Engineer: The surface this nanobody covers is mostly helical, with acidic side chains beside hydrophobic patches. It belongs to a RelE/ParE family toxin from a type II toxin-antitoxin system of Atopobiaceae.

The target sequence is: MACEVVVTDEAKEDLDAAVLYLTESLGVPAAAGDLLDAFDGFVAKVEAFPLMYPTARESRLARLGYRKAALEGYLALYRVKGEKVYVAHVFHQSQDYARLV

The starting binder is: QVQLVESGGGLVQAGGSLRLSCAASGRISKLDLLGWYRQAPGKQRELVAAIDSDGMTGYGDFVKGRFTISRGNAKNTVYLQMNSLSVEDTAVYYCAAIVPPYGAEYRSTSGSTIYWGQGTQVTVSS

This is the structural model for those sequences.
């Protein structure tokens, strides 16, 4: 029933960049911790229910099969392929993420 | 350290409805998932439905739109509205809290911990 969740190298790099930005540029390390906890929660949810979050509303992302999950001011883009969930990107909600994919 | 108290089970005719309630207490994070599992005699316990603090929901394939999970006004209260019940829905229904392995920092070492309620019997007669 549960799917395997694969966090891609790009998604890991996105998270590392977000953590660095929150800690070094904004000086809010508590928010970085909150983001990482939210990400752990997100992985647990999509492992149990791969289709829990809606398809992205942006037409290009939807055509590519992306689903979008909110993460404490950020979002994760992921796709379901077979028995696996691929977490592909983590963006700040204010970015033009549909153009960056 | 999580307590889960179910109510609302009982005997119902096929085609009927029941509403299960669960009050969760203890150390529950807003990031935890609350939900319902069920176990019929001789079968494995299976995930029925779950809901997060933002109201996002998931359902097992067998639900097919018949059940709805929702959160109550009180913190950490969840409901399962079960409609169009059939004999195959007869089971003990367990409230559950699914707690991610916080602190893993996406390094994925072990899965979630699941806390269980005592269960409430639902029996559907034909």
């Amino acid at each position: 029933m549960a799917c395997e969740v694969v966090v891609t190298d790009e998604a890991k790099e996105d998270l590392d960049a977000a953590v660095l930005y929150l800690t070094e540029s904004l000086g809010v390390p508590a928010a970085a911790g909150d983001l990482l906890d939210a990400f752990d929660g997100f992985v647990a949810k999509v492992e149990a229910f791969p289709l829990m979050y809606p398809t992205a509303r942006e037409s290009r992302l939807a055509r590519l099969g992306y689903r979008k999950a909110a993460l404490e001011g950020y979002l994760a883009l992921y796709r379901v392929k077979g028995e696996k969930v691929y977490v592909a990107h983590v963006f700040h909600q204010s970015q033009d993420y549909a153009r960056l994919v | 350290q999580v307590q889960l108290v179910e109510s609302g089970g009982g005997l119902v005719q096929a085609g009927g409805s029941l509403r299960l309630s669960c009050a969760a207490s203890g150390r529950i994070s807003k990031l935890d998932l609350l939900g319902w599992y069920r176990q019929a005699p001789g079968k494995q316990r299976e995930l029925v439905a779950a809901i997060d603090s933002d109201g996002m929901t998931g359902y097992g394939d067998f639900v097919k739109g018949r059940f709805t999970i929702s959160r109550g006004n009180a913190k950490n209260t969840v409901y399962l509205q079960m409609n169009s019940l059939s004999v195959e829905d007869t089971a003990v229904y367990y409230c559950a809290a699914i707690v991610p392995p916080y602190g893993a920092e996406y390094r994925s070492t072990s899965g979630s911990t699941i806390y269980w309620g005592q269960g409430t019997q639902v029996t559907v007669s034909s």

How do they meet?

Analyst: The binder's CDR3 lies across the helical face around target Leu36 and Asp40, with CDR1 alongside. CDR2 covers target Lys45 and a loop carrying Phe49, Met52 and Tyr53. The structures, and every verdict on whether binding rises, falls or holds, are computed rather than measured.

Engineer: What does Y106F do in CDR3?

Analyst: Predicted affinity decreases sharply. Binder Tyr106 rests against target Lys12, Leu15, Leu36 and Phe39 and hydrogen-bonds to Asp16. Phenylalanine keeps the ring, yet the variant cannot be placed reliably, which suggests that the hydroxyl helps anchor the loop.

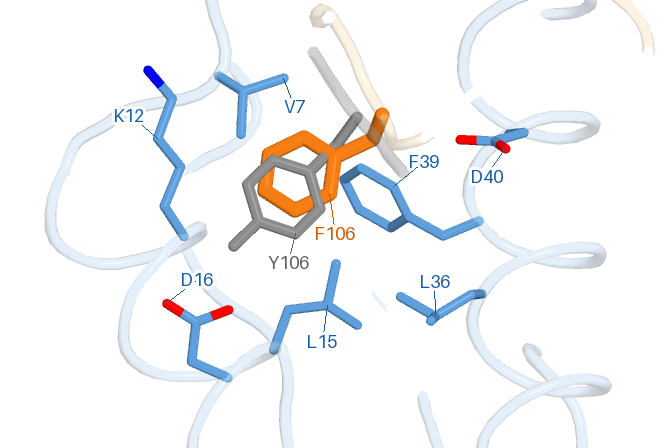
Y106F is shown near target Leu15, Asp16, Leu36 and Phe39, with the old side chain gray, the new one orange and target residues blue. The close-ups each come from a single predicted structure, whose polar contacts are dashed; the text counts only contacts that most of the models share.

Engineer: How about S29G/Y102R, in CDR1 and CDR3?

Analyst: The pair is disfavored by the calculation. Binder Ser29 has no lasting contact, while Tyr102 lies against target Asp37 and Asp40. The variant's position is uncertain, and neither mutation can be blamed individually.

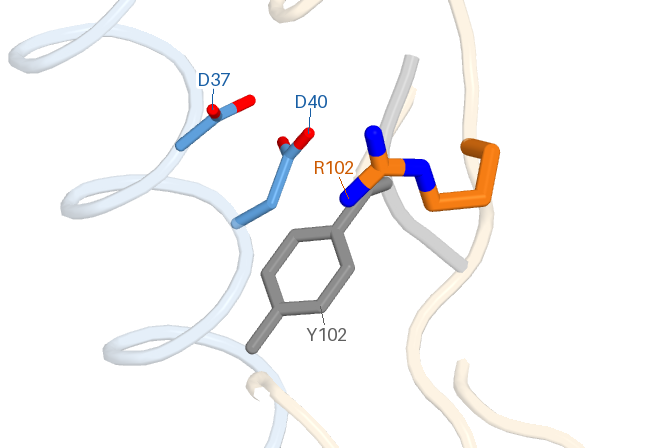
Y102R is shown with target Asp37 and Asp40.

Engineer: And Y59F, in CDR2?

Analyst: Predicted affinity is essentially unchanged. Either ring only grazes target Phe49, so this hydroxyl appears dispensable. The start remains the running best.

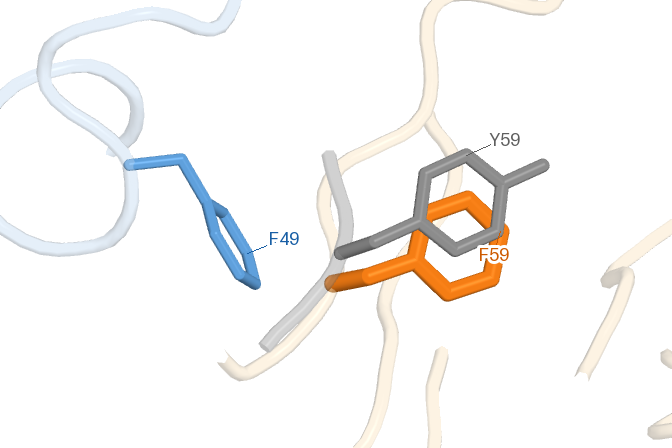
Y59F appears beside target Phe49.

Engineer: What happens with Y102S?

Analyst: The modelled interface deteriorates badly, and no dependable binding geometry emerges. Serine is probably too short to cover target Asp37 and Asp40 as the tyrosine does.

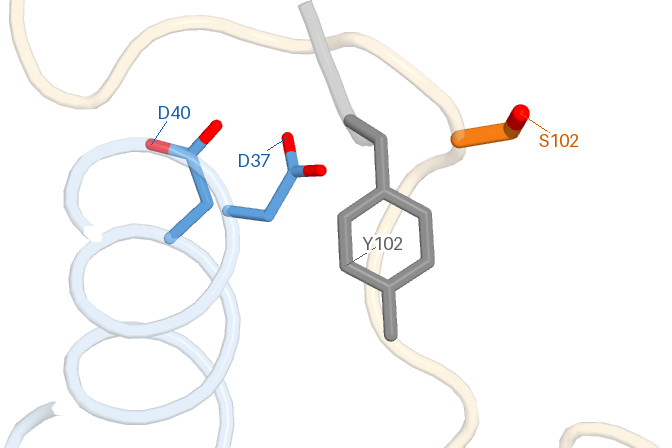
Y102S is drawn with target Asp37 and Asp40.

Engineer: Further along CDR3, how does S112A fare?

Analyst: It is strongly disfavored by the calculation. Binder Ser112 only brushes target Ala44, yet the alanine variant has no reliable placement. So light a contact does not explain the loss, though the hydroxyl may have a polar role.

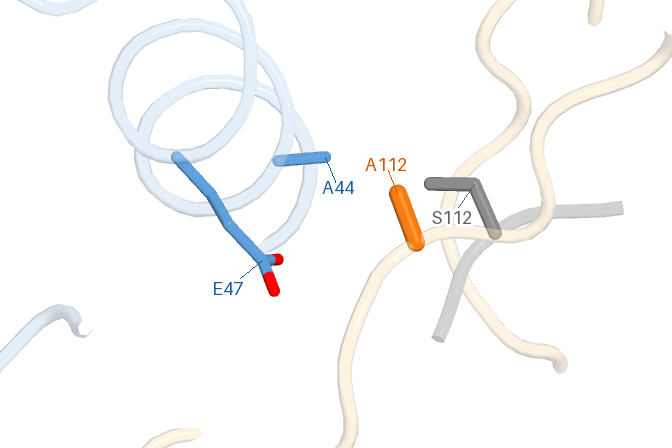
S112A is shown near target Ala44 and Glu47.

Engineer: What about G58W in CDR2?

Analyst: There is a large decrease in predicted affinity. Binder Gly58 sits just within reach of target Phe49 and Met52. With tryptophan the complex is poorly defined, plausibly because there is no room for a side chain.

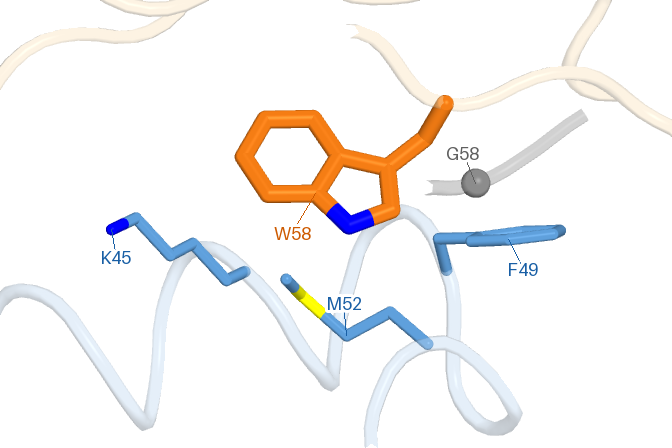
G58W appears with target Lys45, Phe49 and Met52.

Engineer: What comes of M56I/Y106S?

Analyst: The modelled interface deteriorates. In the running best, binder Met56 leans on target Met52 and Tyr53, and binder Tyr106 occupies the patch around target Leu15 and Phe39. The variant gives no trustworthy contacts. Losing the tyrosine is a reasonable suspect given Y106F, but this trial does not separate the mutations.

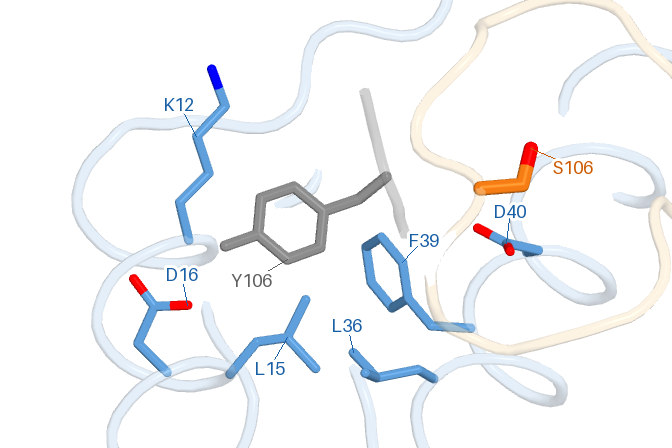
Y106S, laid onto the earlier design's pose, is shown with target Leu15, Asp16, Leu36 and Phe39.

Engineer: How does G103Y do in CDR3?

Analyst: Predicted affinity increases, making this the running best. Binder Gly103 only skims target Asp37 and Asp40, whereas Tyr103 hydrogen-bonds to Asp40 through its own backbone. Binder Ser112 also gains backbone and side-chain hydrogen bonds to target Glu47. Some packing goes: binder Leu31, Glu105 and Tyr106 leave target Ala38, Leu36 and Lys12, respectively. The loop seems to resettle, so the benefit may extend beyond the new ring.

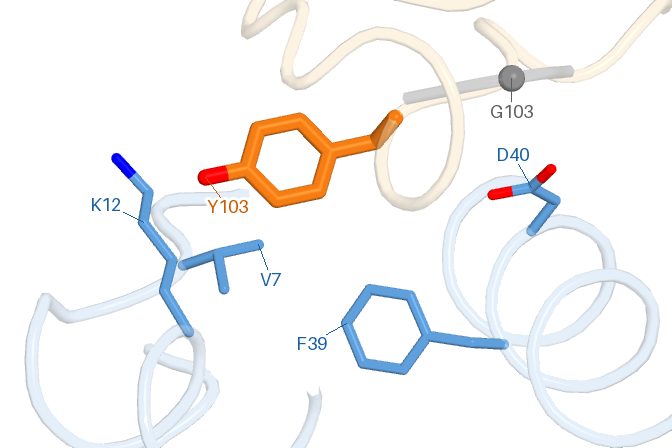
G103Y is shown with target Val7, Lys12, Phe39 and Asp40, with the old binder laid onto the new pose.

Engineer: With Tyr103 carried forward, what does Y59I do?

Analyst: Predicted affinity stays about level, and the mutation is not kept. Isoleucine grazes target Phe49 just as tyrosine does. Elsewhere, a salt bridge from binder Arg107 to target Asp16 disappears at no evident net cost.

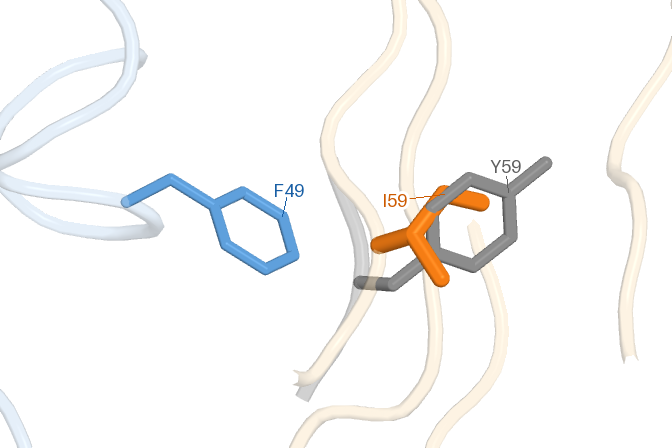
Y59I is drawn next to target Phe49.

Engineer: And I114F, near the end of CDR3?

Analyst: The calculation disfavors it heavily. Binder Ile114 has no persistent contact with the target, and the variant has no convincing placement. The contacts offer no explanation, though a bulkier residue might disturb the base of the loop.

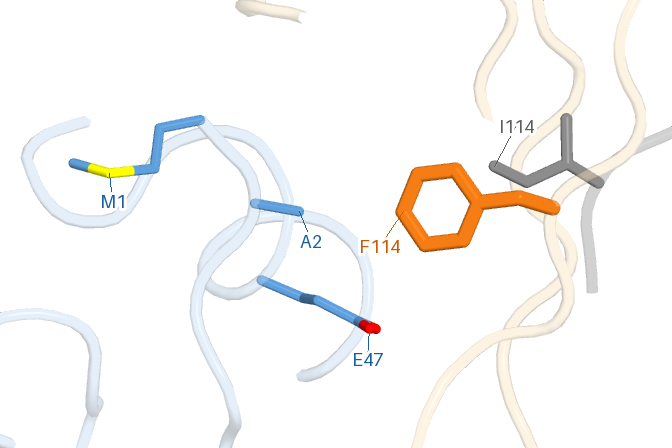
I114F appears with target Met1, Ala2 and Glu47.

Engineer: What is the result of G58A/Y103F?

Analyst: The modelled interface deteriorates severely, leaving the binder's position unresolved. Alanine adds a methyl group close to target Phe49 and Met52, while phenylalanine removes the hydroxyl from the residue whose backbone bonds to target Asp40. Crowding at position 58 would agree with G58W, but either mutation could be responsible.

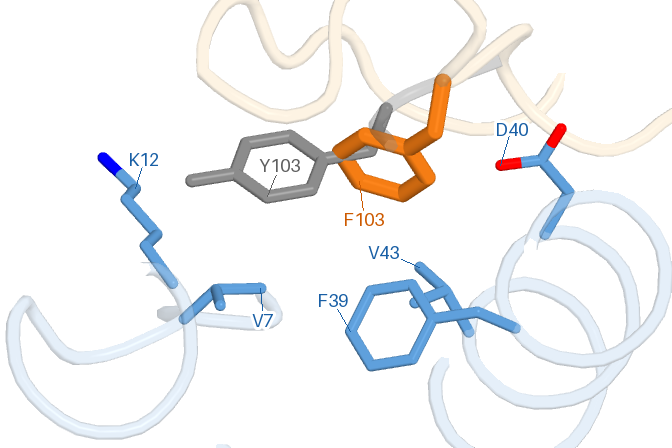
Y103F is shown among target Val7, Lys12, Phe39, Asp40 and Val43.

Engineer: How is P100L received in CDR3?

Analyst: Predicted affinity decreases steeply. Binder Pro100 sits against target Asp40 and Ala44, and the leucine variant has no credible bound arrangement. Proline is compact and restricts the backbone, so leucine may spoil both the fit and the loop's shape.

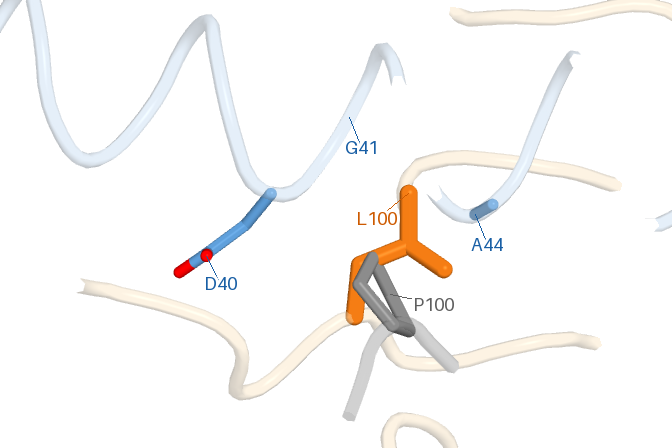
P100L, laid onto the earlier design's pose, appears with target Asp40, Gly41 and Ala44.

Engineer: What does Y102R do alone, on the running best?

Analyst: It is favored by the calculation and is carried forward. Both the old tyrosine and the new arginine make only glancing contact with target Asp40, while binder Thr109 gains packing against target Val7. A positive charge plausibly suits this acidic surface. The earlier trial with Y102R included S29G and lacked Tyr103, and either difference could account for the opposite outcome.

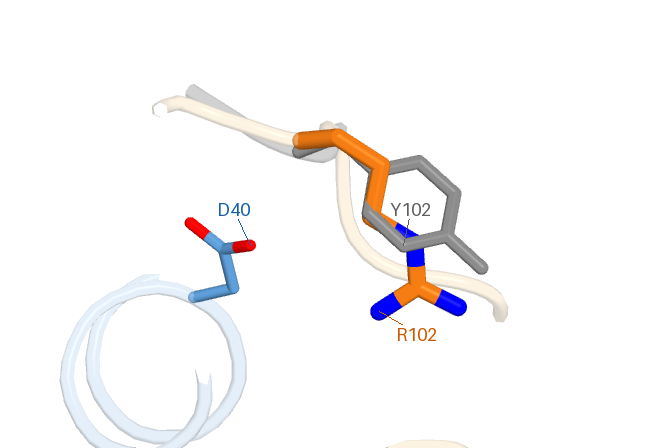
Y102R is drawn beside target Asp40.

Engineer: What about L31S/S110V, in CDR1 and CDR3?

Analyst: The modelled interface improves, and both mutations join the running best. Where binder Leu31 rests on target Asp37, Ser31 hydrogen-bonds to that residue's backbone and lies against Asp40. Binder Ser110 has no stable contact, but Val110 forms a backbone-to-backbone hydrogen bond with target Val5 and nestles against Val43. A small polar residue may suit the acidic helix, and valine favors the extended shape used in strand pairing, though their contributions cannot be separated.

Elsewhere, binder Lys30 gains a salt bridge to target Asp34 and packing against Asp37, and binder Leu33 reaches target Ala44. Binder Ala104 and Thr109 lose their packing against target Leu36 and Val7, respectively, and binder Arg107 loses its salt bridge to target Asp16.

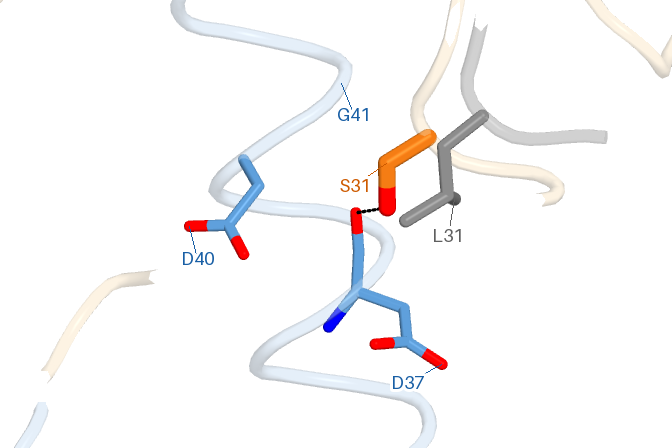
L31S is shown with target Asp37, Asp40 and Gly41.

Engineer: How does K30H/S108F compare, in the same loops?

Analyst: Predicted affinity decreases, so the running best stands. Binder Lys30 pairs with target Asp34 and lies along Asp37, whereas the shorter, mostly neutral histidine holds no regular contact. Binder Ser108 skims target Val5, Val6 and Val7, and phenylalanine merely brushes the latter two. The lost salt bridge is the likelier cause, although it is not isolated.

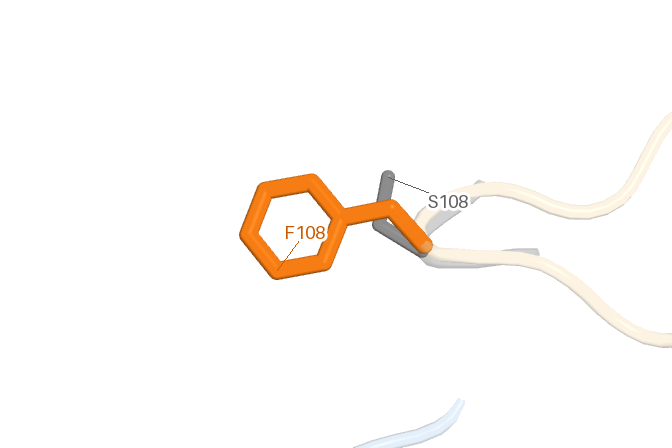
S108F is shown with no target residue close enough to be drawn.

Engineer: And R102E?

Analyst: The calculation strongly disfavors it. In the running best, binder Arg102 now forms a salt bridge with target Asp40, which glutamate hardly touches. Reversing the charge probably turns attraction into repulsion.

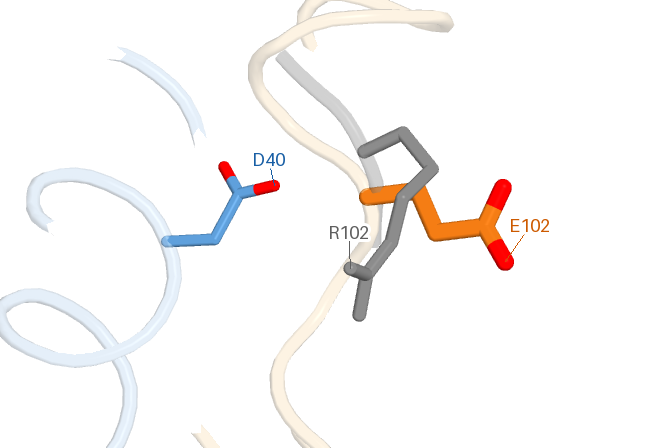
R102E appears next to target Asp40.

Engineer: Which design comes out best overall?

Analyst: The one carrying L31S/Y102R/G103Y/S110V. Its predicted affinity is far above that of the start, and its interface is modelled with confidence.

Its sequence is: QVQLVESGGGLVQAGGSLRLSCAASGRISKSDLLGWYRQAPGKQRELVAAIDSDGMTGYGDFVKGRFTISRGNAKNTVYLQMNSLSVEDTAVYYCAAIVPPRYAEYRSTVGSTIYWGQGTQVTVSS

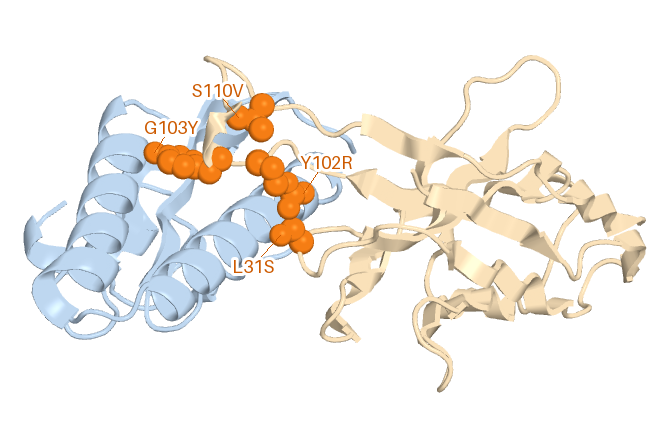
The whole final complex is shown with the target pale blue, the binder pale orange and the side chains that differ from the start as orange spheres.

Engineer: So what does this target want from a binder?

Analyst: The predictions favor CDR3 tyrosines that combine hydrophobic packing with hydrogen bonds to nearby acids. In the final model, binder Tyr103 covers target Leu15, Leu36 and Phe39 and bonds to Asp16, much as Tyr106 does at the start. Binder Tyr106 now lies against target Val7, Phe39 and Val43 and bonds to Asp40.

Along the acidic helix, they favor positive or small polar side chains: binder Lys30 facing target Asp34, Arg102 facing Asp40, Ser31 at Asp37 and Ser112 at Glu47. Binder Pro100 fits against that helix and Val110 pairs with the target strand, though Val110 and Ser31 are supported only as a pair. On the other side, binder Asp52 keeps its salt bridge to target Lys45, while binder Leu47, Ala50 and Met56 cover the hydrophobic loop around target Phe49 and Met52.

Binder position 59 tolerates phenylalanine or isoleucine. The predictions argue against serine or glutamate at 102, bulk at 58, leucine at 100, phenylalanine at 114, and removing the hydroxyl at 106 or 112. Even a residue that scarcely meets the target may be hard to replace.